What does this HxlR-family regulator from Ferroglobus want from a nanobody?

The surface in question is a mixed patch, built from helices, strands and the loops between them. Greasy side chains make up much of it, with several positively charged ones set among them and only a little negative charge. The target is a transcriptional regulator of the HxlR family, a group of winged-helix DNA-binding proteins, and the sequence shown may be one domain of it. The binder is a nanobody. Nothing here was measured in a lab: structures and outcomes alike are computed, so every effect on binding is a prediction.

Target sequence: MNTTKPFSIAAEILAKKWSLIIVHLLIDGEKRFSELEKSIKDISPKVLSLTLFTLQKYGIVEREVETTSPIKVKYKLTEKGRELAKIVEEIREWSERWSNF

Starting nanobody: DVQLVESGGGLVQAGGSLRVSCAASGRTFSDYDSGWFRQAPGKEREFVAAIIWIDGDTYYADSVKGRFTISRDSAKNTVYLQMNSLKPEDTAVYYCAAARGGALFDDDSGDRYKYWGQGTQVTVSS

This is the structural model for those sequences.
């Protein structure tokens, strides 16, 4: 039984520190790049862009661009992303139960 | 500190073509979204075209779609706007802009359009 292939996408997503946090932040609605950047302490704009691109590549996040004036760019969870978000919330709850913060 | 310099503007007959260029200091376009905006006399500056640094996706205002093409040469740190089928309505000062992520376009940010060129005049005569 090949156990590595089912984990390939999940491993790439979970290996990025900020992926779970970004998914969590998008649960309650779409966000602009600047809103995500402000919500994540110490993330650089370059790292945020790269992480969002990875999430888009795997169909978790979608970038919406309105090209009228003024132009607006927002990020939101896809249907697939909302399924992942449920898992992310379980991970967060597990982490809180085992945390000594 | 980013410096942007536009060039290539001028006078052209309606139906003609023109290419404007934007050269940037350092490695700006390897890490920045970039785009073109324009401002006609008595009007607010408006979006024309953008290219996203990370994936190369392009976006155009409806008024120029199919006529204008934005492109980038990362080796030269330069962004181009090829303008075909020009109309008198396209007459404006064209500005190059660069910013990270969605900030190029975020109207609510005081940092929106953080880096602007000085502009290049495009005049389309009938």
């Amino acid at each position: 039984m090949n156990t590595t292939k089912p984990f390939s996408i999940a491993a790439e997503i979970l290996a990025k520190k900020w992926s779970l946090i970004i998914v969590h932040l998008l649960i309650d609605g779409e966000k602009r790049f600047s809103e995500l950047e402000k919500s994540i302490k110490d993330i650089s704009p370059k790292v945020l862009s790269l992480t969002l691109f990875t999430l888009q590549k795997y169909g978790i996040v979608e970038r919406e661009v309105e090209t009228t004036s003024p132009i607006k760019v927002k990020y939101k969870l896809t249907e697939k992303g909302r399924e992942l978000a449920k898992i992310v919330e379980e991970i967060r709850e597990w982490s809180e139960r085992w945390s000594n913060f | 500190d980013v410096q942007l310099v536009e060039s290539g503007g001028g006078l052209v007959q309606a139906g003609g073509s023109l290419r404007v260029s934007c050269a940037a200091s350092g490695r700006t376009f390897s890490d920045y979204d970039s785009g073109w905006f324009r401002q006609a006399p008595g009007k607010e500056r408006e979006f024309v075209a953008a290219i996203i640094w990370i994936d190369g996706d392009t976006y155009y205002a409806d008024s120029v779609k199919g006529r204008f093409t934005i492109s980038r040469d990362s080796a030269k740190n330069t962004v181009y706007l090829q303008m075909n089928s020009l109309k008198p309505e396209d007459t404006a000062v064209y500005y190059c802009a660069a910013a990270r992520g969605g900030a190029l376009f975020d109207d609510d940010s005081g940092d929106r359009y953080k880096y602007w060129g000085q502009g290049t005049q495009v005049t389309v005569s009938s």

Residue numbers simply count along each chain as shown, so they are not a standard antibody numbering scheme.

In the starting design, three binder loops do most of the work. In CDR1, D31 forms a salt bridge with the target's K46. In CDR2, W53 and I54 sit against the target's helix residues K46, L50 and F53, D55 and D57 both pair with the target's R63, and Y59 hydrogen-bonds to R63 and packs on V65. In CDR3, F105 lies against the target's I71 and V73, while D106 and D108 both form salt bridges with the target's R32.

The first variant carries the substitution D to G at position 107, in CDR3. The old aspartate has no steady contact with the target. This change is predicted to be tolerated, with computed binding about level, and the parent sequence stays as it was. G107 makes no steady contact either, which fits the flat result. Elsewhere, the binder's Y113 picks up a hydrogen bond and packing with the target's E37, without a visible gain in the ranking.

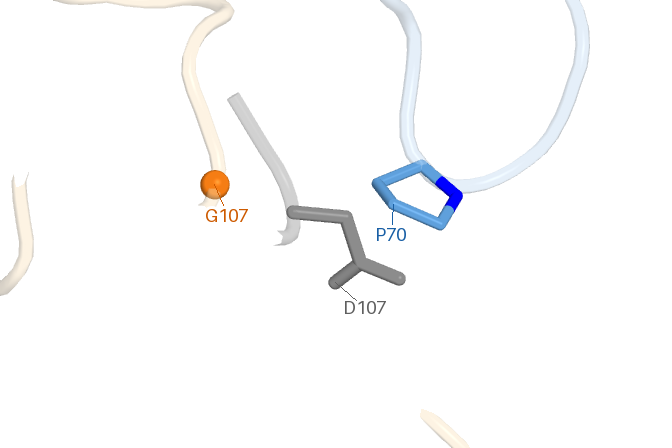
Close-up of D to G at position 107 near the target's P70, with the old side chain in gray, the new one in orange and the target's residues in blue. Only one of the repeated predictions is pictured each time, with dashes for its possible hydrogen bonds; the description keeps to bonds found in a majority of the models.

Next come two substitutions together: D to E at position 55 in CDR2, and F to M at position 105 in CDR3. D55 packs on the target's F53 and pairs with R63, while F105 packs on I71 and V73. Computed binding goes down sharply, and the parent sequence is kept. The complex is no longer placed with confidence, so there are no new contacts to interpret. Both old residues touch the target, and the pair can't tell us which change matters more.

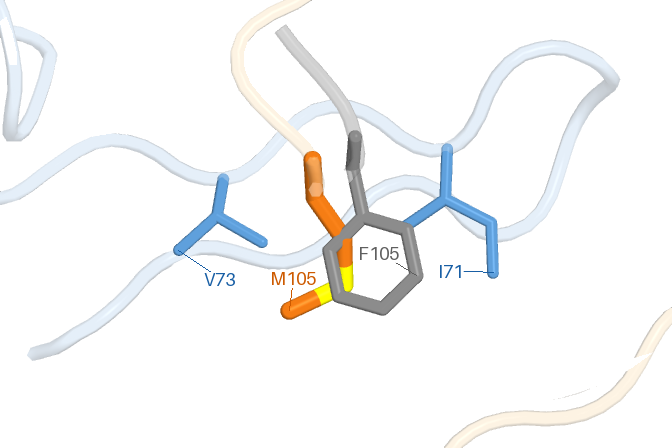
Close-up of F to M at position 105, with the target's I71 and V73.

The following variant is a single substitution, D to S at position 106 in CDR3. D106 packs on the target's R32, forms a salt bridge with it, and hydrogen-bonds to S34. The change is computed to be unfavorable, by a plain margin, so the parent sequence is unchanged. The predicted placement becomes unreliable. A likely reason is charge: serine is polar but neutral, so it can't pair with R32 as aspartate does.

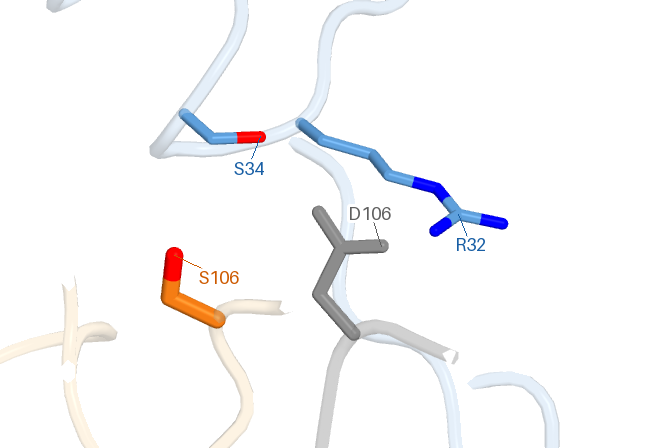
Close-up of D to S at position 106, with the target's R32 and S34.

At position 102, also in CDR3, the substitution is G to F. The glycine only grazes the target's F33. Computed binding stays about where it was, and the parent sequence carries on without the change. F102 does find partners, packing on the target's R63, V73 and Y75, but the binder's I52 loses its packing on R63. The gain and the loss may roughly cancel.

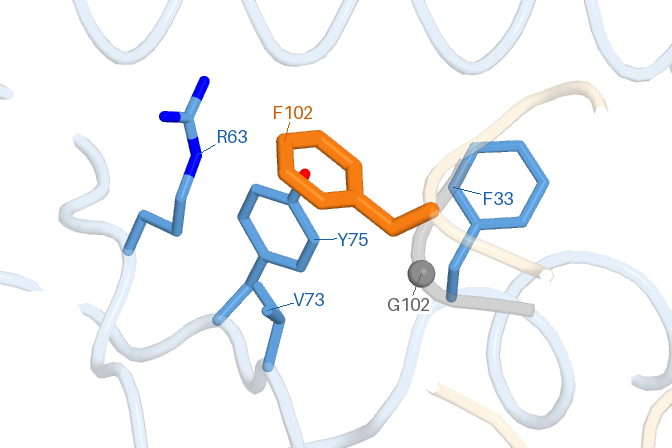
Close-up of G to F at position 102, with the target's F33, R63, V73 and Y75.

Another double variant combines D to E at position 31 in CDR1 with R to I at position 100 in CDR3. D31 packs on the target's K46 and forms a salt bridge with it; R100 packs on P45. Together the substitutions are predicted to be tolerated, with no real shift, and neither is carried forward. E31 keeps the salt bridge but not the packing, I100 packs on both P45 and K46, and I52 again loses R63. Keeping an acid opposite K46 probably helps explain the level result, though the two effects can't be separated.

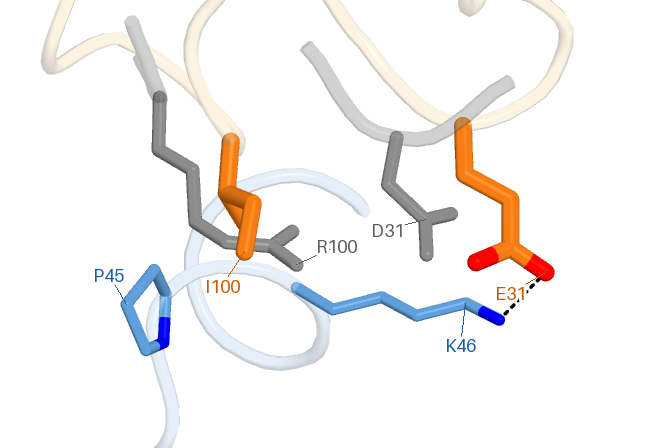
Close-up of D to E at position 31 and R to I at position 100, with the target's P45 and K46.

Now D to H at position 57 in CDR2, paired with D to Y at position 107 in CDR3. D57 forms a salt bridge with the target's R63, and D107 has no steady contact. The pair is predicted to be strongly damaging, and the parent sequence stays put. No dependable placement comes out, so the contacts can't assign blame. Losing the negative charge opposite R63 is one plausible contributor; the bulky tyrosine at 107 could be another.

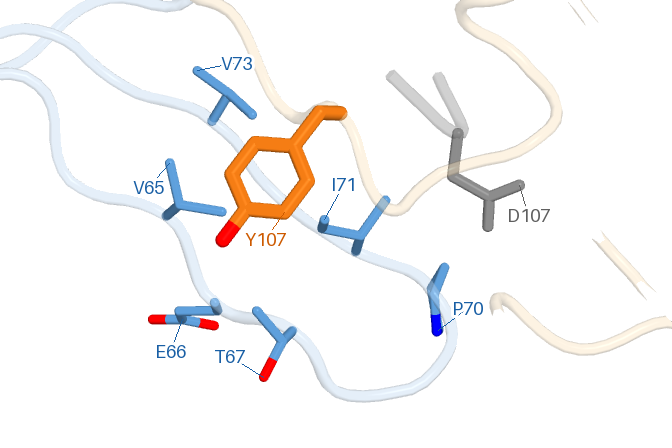
Close-up of D to Y at position 107, with the variant laid onto the earlier design's pose and the target's V65, E66, T67, P70, I71 and V73 shown.

Y59, at the end of CDR2, hydrogen-bonds to the target's R63 and packs on V65. Here the substitution is Y to R at position 59. Computed binding goes down by a large margin, and tyrosine remains in the parent sequence. The complex can't be placed confidently. Arginine gives up the aromatic ring that packed on V65 and brings positive charge towards R63, which probably suits this spot poorly.

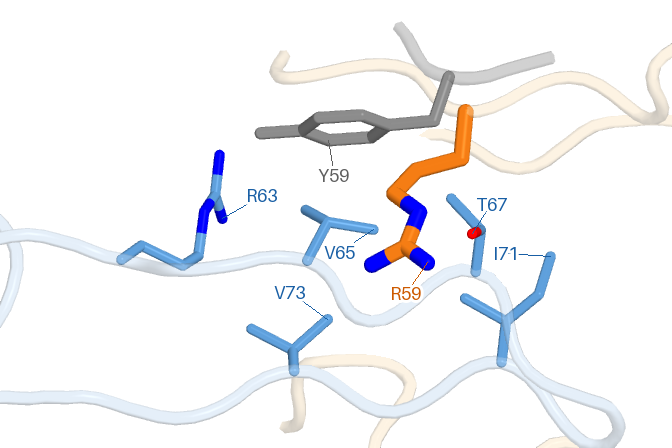
Close-up of Y to R at position 59, with the target's R63, V65, T67, I71 and V73.

The same tyrosine, with the same contacts to R63 and V65, is then changed by the substitution Y to N at position 59. This too is computed to be highly unfavorable, and the parent sequence is retained. Again the prediction gives no trustworthy placement. Asparagine is neutral, so charge repulsion can't be the whole story at this position. What both replacements lack is the aromatic ring, and that is the simpler shared explanation.

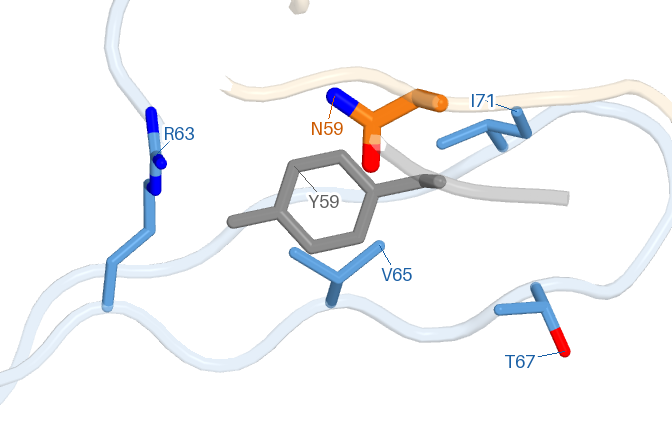
Close-up of Y to N at position 59, with the target's R63, V65, T67 and I71.

The next variant changes two CDR3 positions: F to E at position 105 and D to P at position 107. F105 packs on the target's I71 and V73, and D107 has no steady contact. The pair is predicted to be advantageous, a plain improvement, and both substitutions enter the parent sequence. The binder shifts on the target. E105 now forms a salt bridge with R32, hydrogen-bonds to the side chain of S34 and to the backbone of F33 and S34, and shares a backbone-to-backbone hydrogen bond with V73. P107 packs on I71. D106 gains a salt bridge with K72, and D108 a hydrogen bond to S69. There are costs as well: Y59 trades its hydrogen bond to R63 for packing on I71, I52 lets go of R63, and R100 leaves P45. An acid among basic and polar target residues is a reasonable explanation, but proline arrived at the same time and may share the credit.

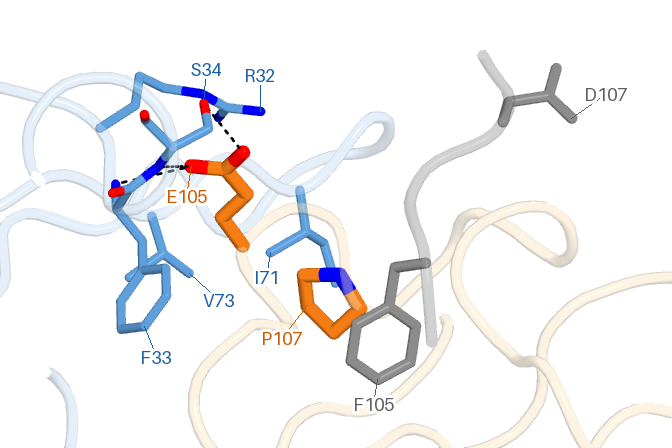
Close-up of F to E at position 105 and D to P at position 107, with the old binder laid onto the new pose and the target's R32, F33, S34, I71 and V73 shown.

From this new parent sequence, the substitution L to Y is made at position 104. L104 sits in CDR3 and makes only marginal contact with the target's V73. Computed binding goes down sharply, so leucine stays. No confident placement is predicted, and so slight an original contact doesn't explain so large a drop. Tyrosine's greater bulk may not fit here, but that is only a guess.

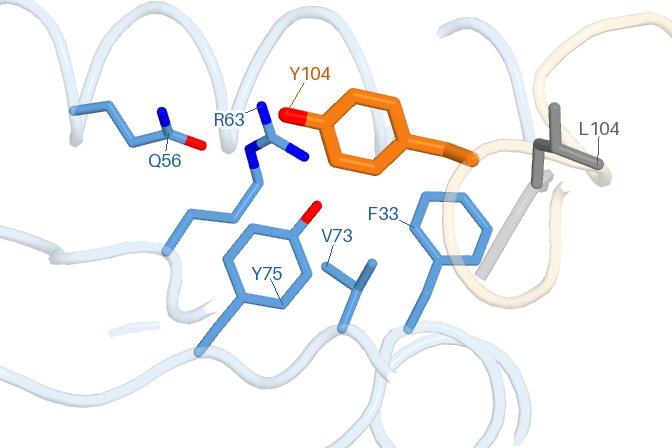
Close-up of L to Y at position 104, with the target's F33, Q56, R63, V73 and Y75.

Further along CDR3, the substitution is Y to D at position 113. In the current parent sequence, Y113 has no steady contact with the target. The change is predicted to be damaging, plainly though not drastically, and it is not kept. D113 merely grazes the target's P45. Meanwhile the neighboring loop suffers: E105 loses its salt bridge with R32, its hydrogen bond to the backbone of F33 and its packing on F33. The harm therefore appears to be indirect, through E105.

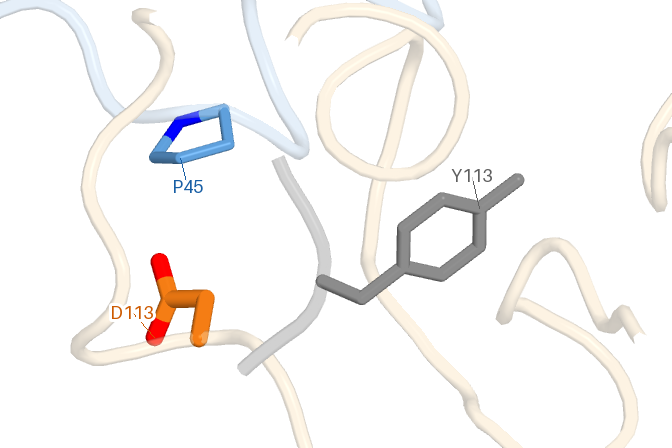
Close-up of Y to D at position 113, with the old binder laid onto the new pose and the target's P45 shown.

Position 105 comes up again, with the substitution E to R. E105 holds the salt bridge with the target's R32 and the hydrogen bonds around F33, S34 and V73. This is computed to be very unfavorable, and glutamate remains in the parent sequence. The placement is no longer reliable. Arginine reverses the charge, so attraction to R32 would likely become repulsion.

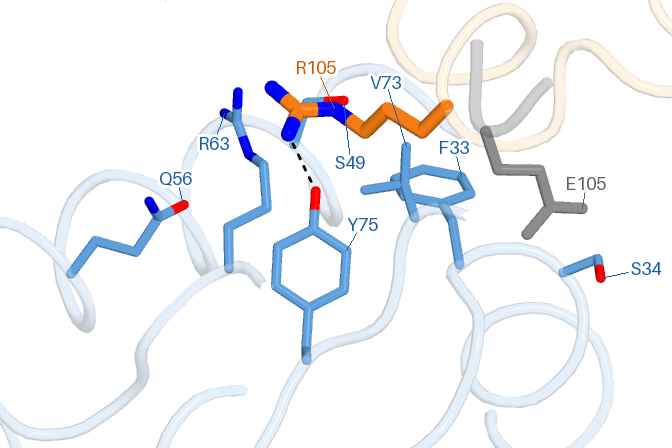
Close-up of E to R at position 105, with the target's F33, S34, S49, Q56, R63, V73 and Y75.

The same glutamate, with the same set of contacts, is next removed by the substitution E to G at position 105. Computed binding goes down a long way, and the parent sequence is unchanged. G105 only skims the target's F33, K72 and V73. D31 regains packing on K46, but D106 loses its salt bridge with K72. With no side chain, glycine can't supply the charge or the side-chain hydrogen bonds, which probably accounts for much of the loss.

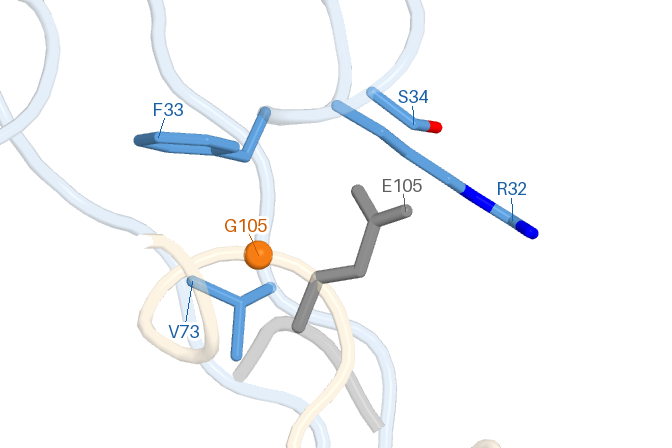
Close-up of E to G at position 105, with the target's R32, F33, S34 and V73.

Next door, the substitution is D to Q at position 106. D106 now forms salt bridges with both the target's R32 and K72. The change is predicted to be tolerated, leaving binding about equal, and aspartate stays in the parent sequence. Q106 gives up both salt bridges for light contact with P70 and I71; W53 gains packing on S49, while E105 loses F33. Since E105 still pairs with R32, the second acid may be partly redundant in this setting.

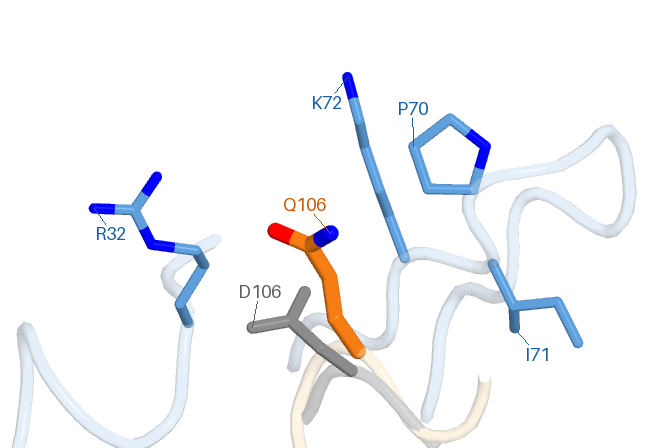
Close-up of D to Q at position 106, with the target's R32, P70, I71 and K72.

At position 101, near the start of CDR3, the substitution is G to L. The glycine lies close to the target's P45, K46 and S49 but scarcely engages them. The change is computed to be favorable, by a plain margin, and L101 joins the parent sequence. Leucine packs on P45 and K46, and P107 adds packing on V73, while E105 loses its packing on F33. Filling this spot with a greasy side chain is the likely source of the gain.

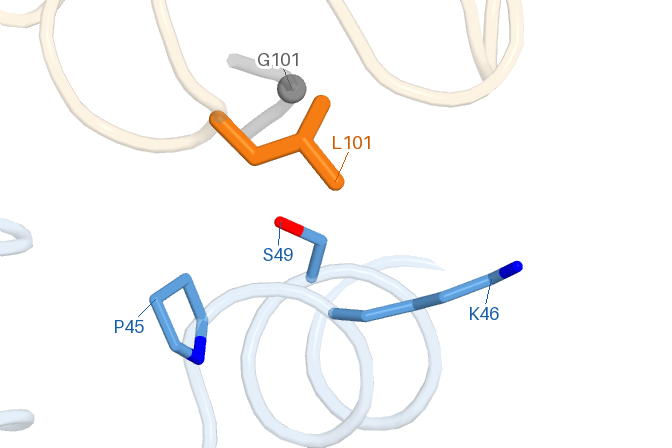
Close-up of G to L at position 101, with the target's P45, K46 and S49.

Another look at position 105 uses the substitution E to W. In the updated parent sequence, E105 still pairs with the target's R32 and hydrogen-bonds to S34 and to the backbone of F33 and S34. Tryptophan is predicted to be severely damaging here, and the parent sequence keeps its glutamate. No stable placement emerges. Tryptophan is large and aromatic but carries no negative charge, so it probably can't take over the pairing with R32.

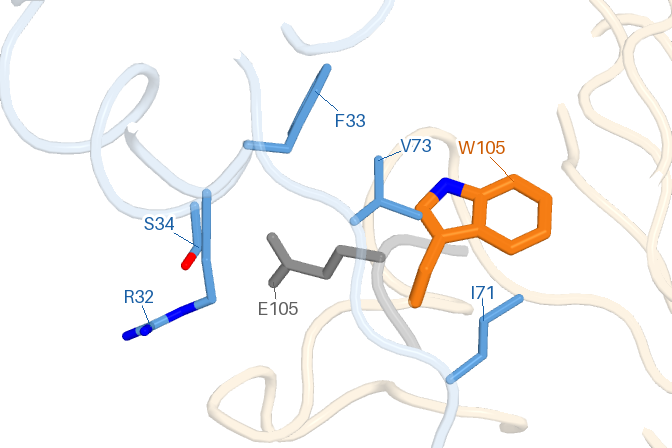
Close-up of E to W at position 105, with the target's R32, F33, S34, I71 and V73.

D108, in the same loop, hydrogen-bonds to the target's S69 and to the backbone of I71, and packs on P70 and I71. The substitution is D to T at position 108. Computed binding goes down heavily, and aspartate is retained. The placement can't be trusted, so individual losses can't be read off. Threonine is polar but lacks aspartate's charged acid group, and may not replace its hydrogen bonds.

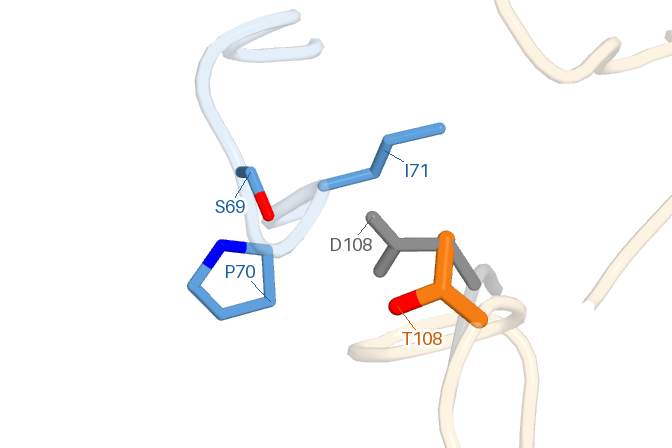
Close-up of D to T at position 108, with the target's S69, P70 and I71.

In CDR2, the substitution is I to L at position 54. I54 packs on the target's L50 and F53. This small change is predicted to be advantageous, again plainly, and it is carried into the parent sequence. L54 keeps both contacts and adds packing on S49. The two side chains are equally greasy and similar in size, so the gain probably comes from a slightly better fit.

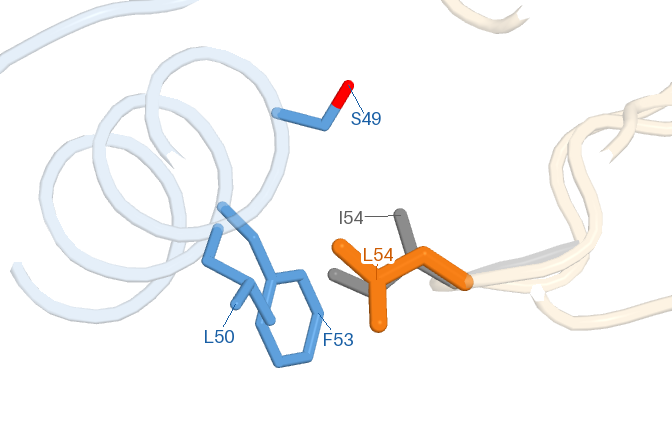
Close-up of I to L at position 54, with the target's S49, L50 and F53.

That parent sequence is the overall best. It differs from the start by I54L, G101L, F105E and D107P, and its predicted binding is far better than the starting design's.

Final nanobody: DVQLVESGGGLVQAGGSLRVSCAASGRTFSDYDSGWFRQAPGKEREFVAAIIWLDGDTYYADSVKGRFTISRDSAKNTVYLQMNSLKPEDTAVYYCAAARLGALEDPDSGDRYKYWGQGTQVTVSS

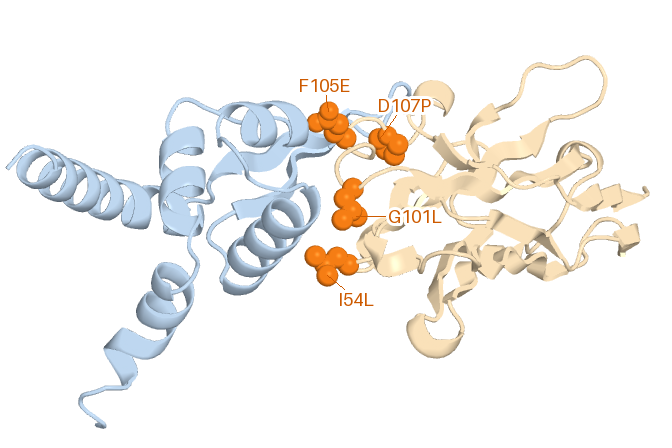
The whole final complex, with the target in pale blue, the binder in pale orange and the side chains that differ from the start as orange spheres.

So what does this target want? Above all, the predictions favor a glutamate at binder position 105, facing the target's R32, F33 and S34. Once the loop has settled there, arginine, glycine and tryptophan are all computed to be much worse. Next to it, aspartate at 108 looks important for S69 and I71. Position 106 is more forgiving: serine is predicted to hurt in the original setting, yet glutamine is tolerated after the loop has shifted.

The greasy parts of the patch want matching side chains. Leucine at 101 suits P45 and K46, leucine at 54 suits S49, L50 and F53, and tyrosine at 59 packs on V65, I71 and V73 in the final design. Proline at 107 packs on I71 and V73, but its own share of the gain was never isolated. Leucine at 104 and tyrosine at 113 are also best left alone, even though their direct contacts explain little.

Acids at 55 and 57 both pair with the target's R63 in the final design. Keeping them is sensible, but each was changed only alongside another residue, so the evidence is indirect. Positions 100 and 102 seem more flexible.

As for what to avoid, don't put positive charge at 105, beside R32, or at 59, near R63. The final design still has the binder's R112 close to R32, a like-charge pairing that no variant explored. And don't count contacts alone: phenylalanine at 102 gains several and is still predicted to bind no better.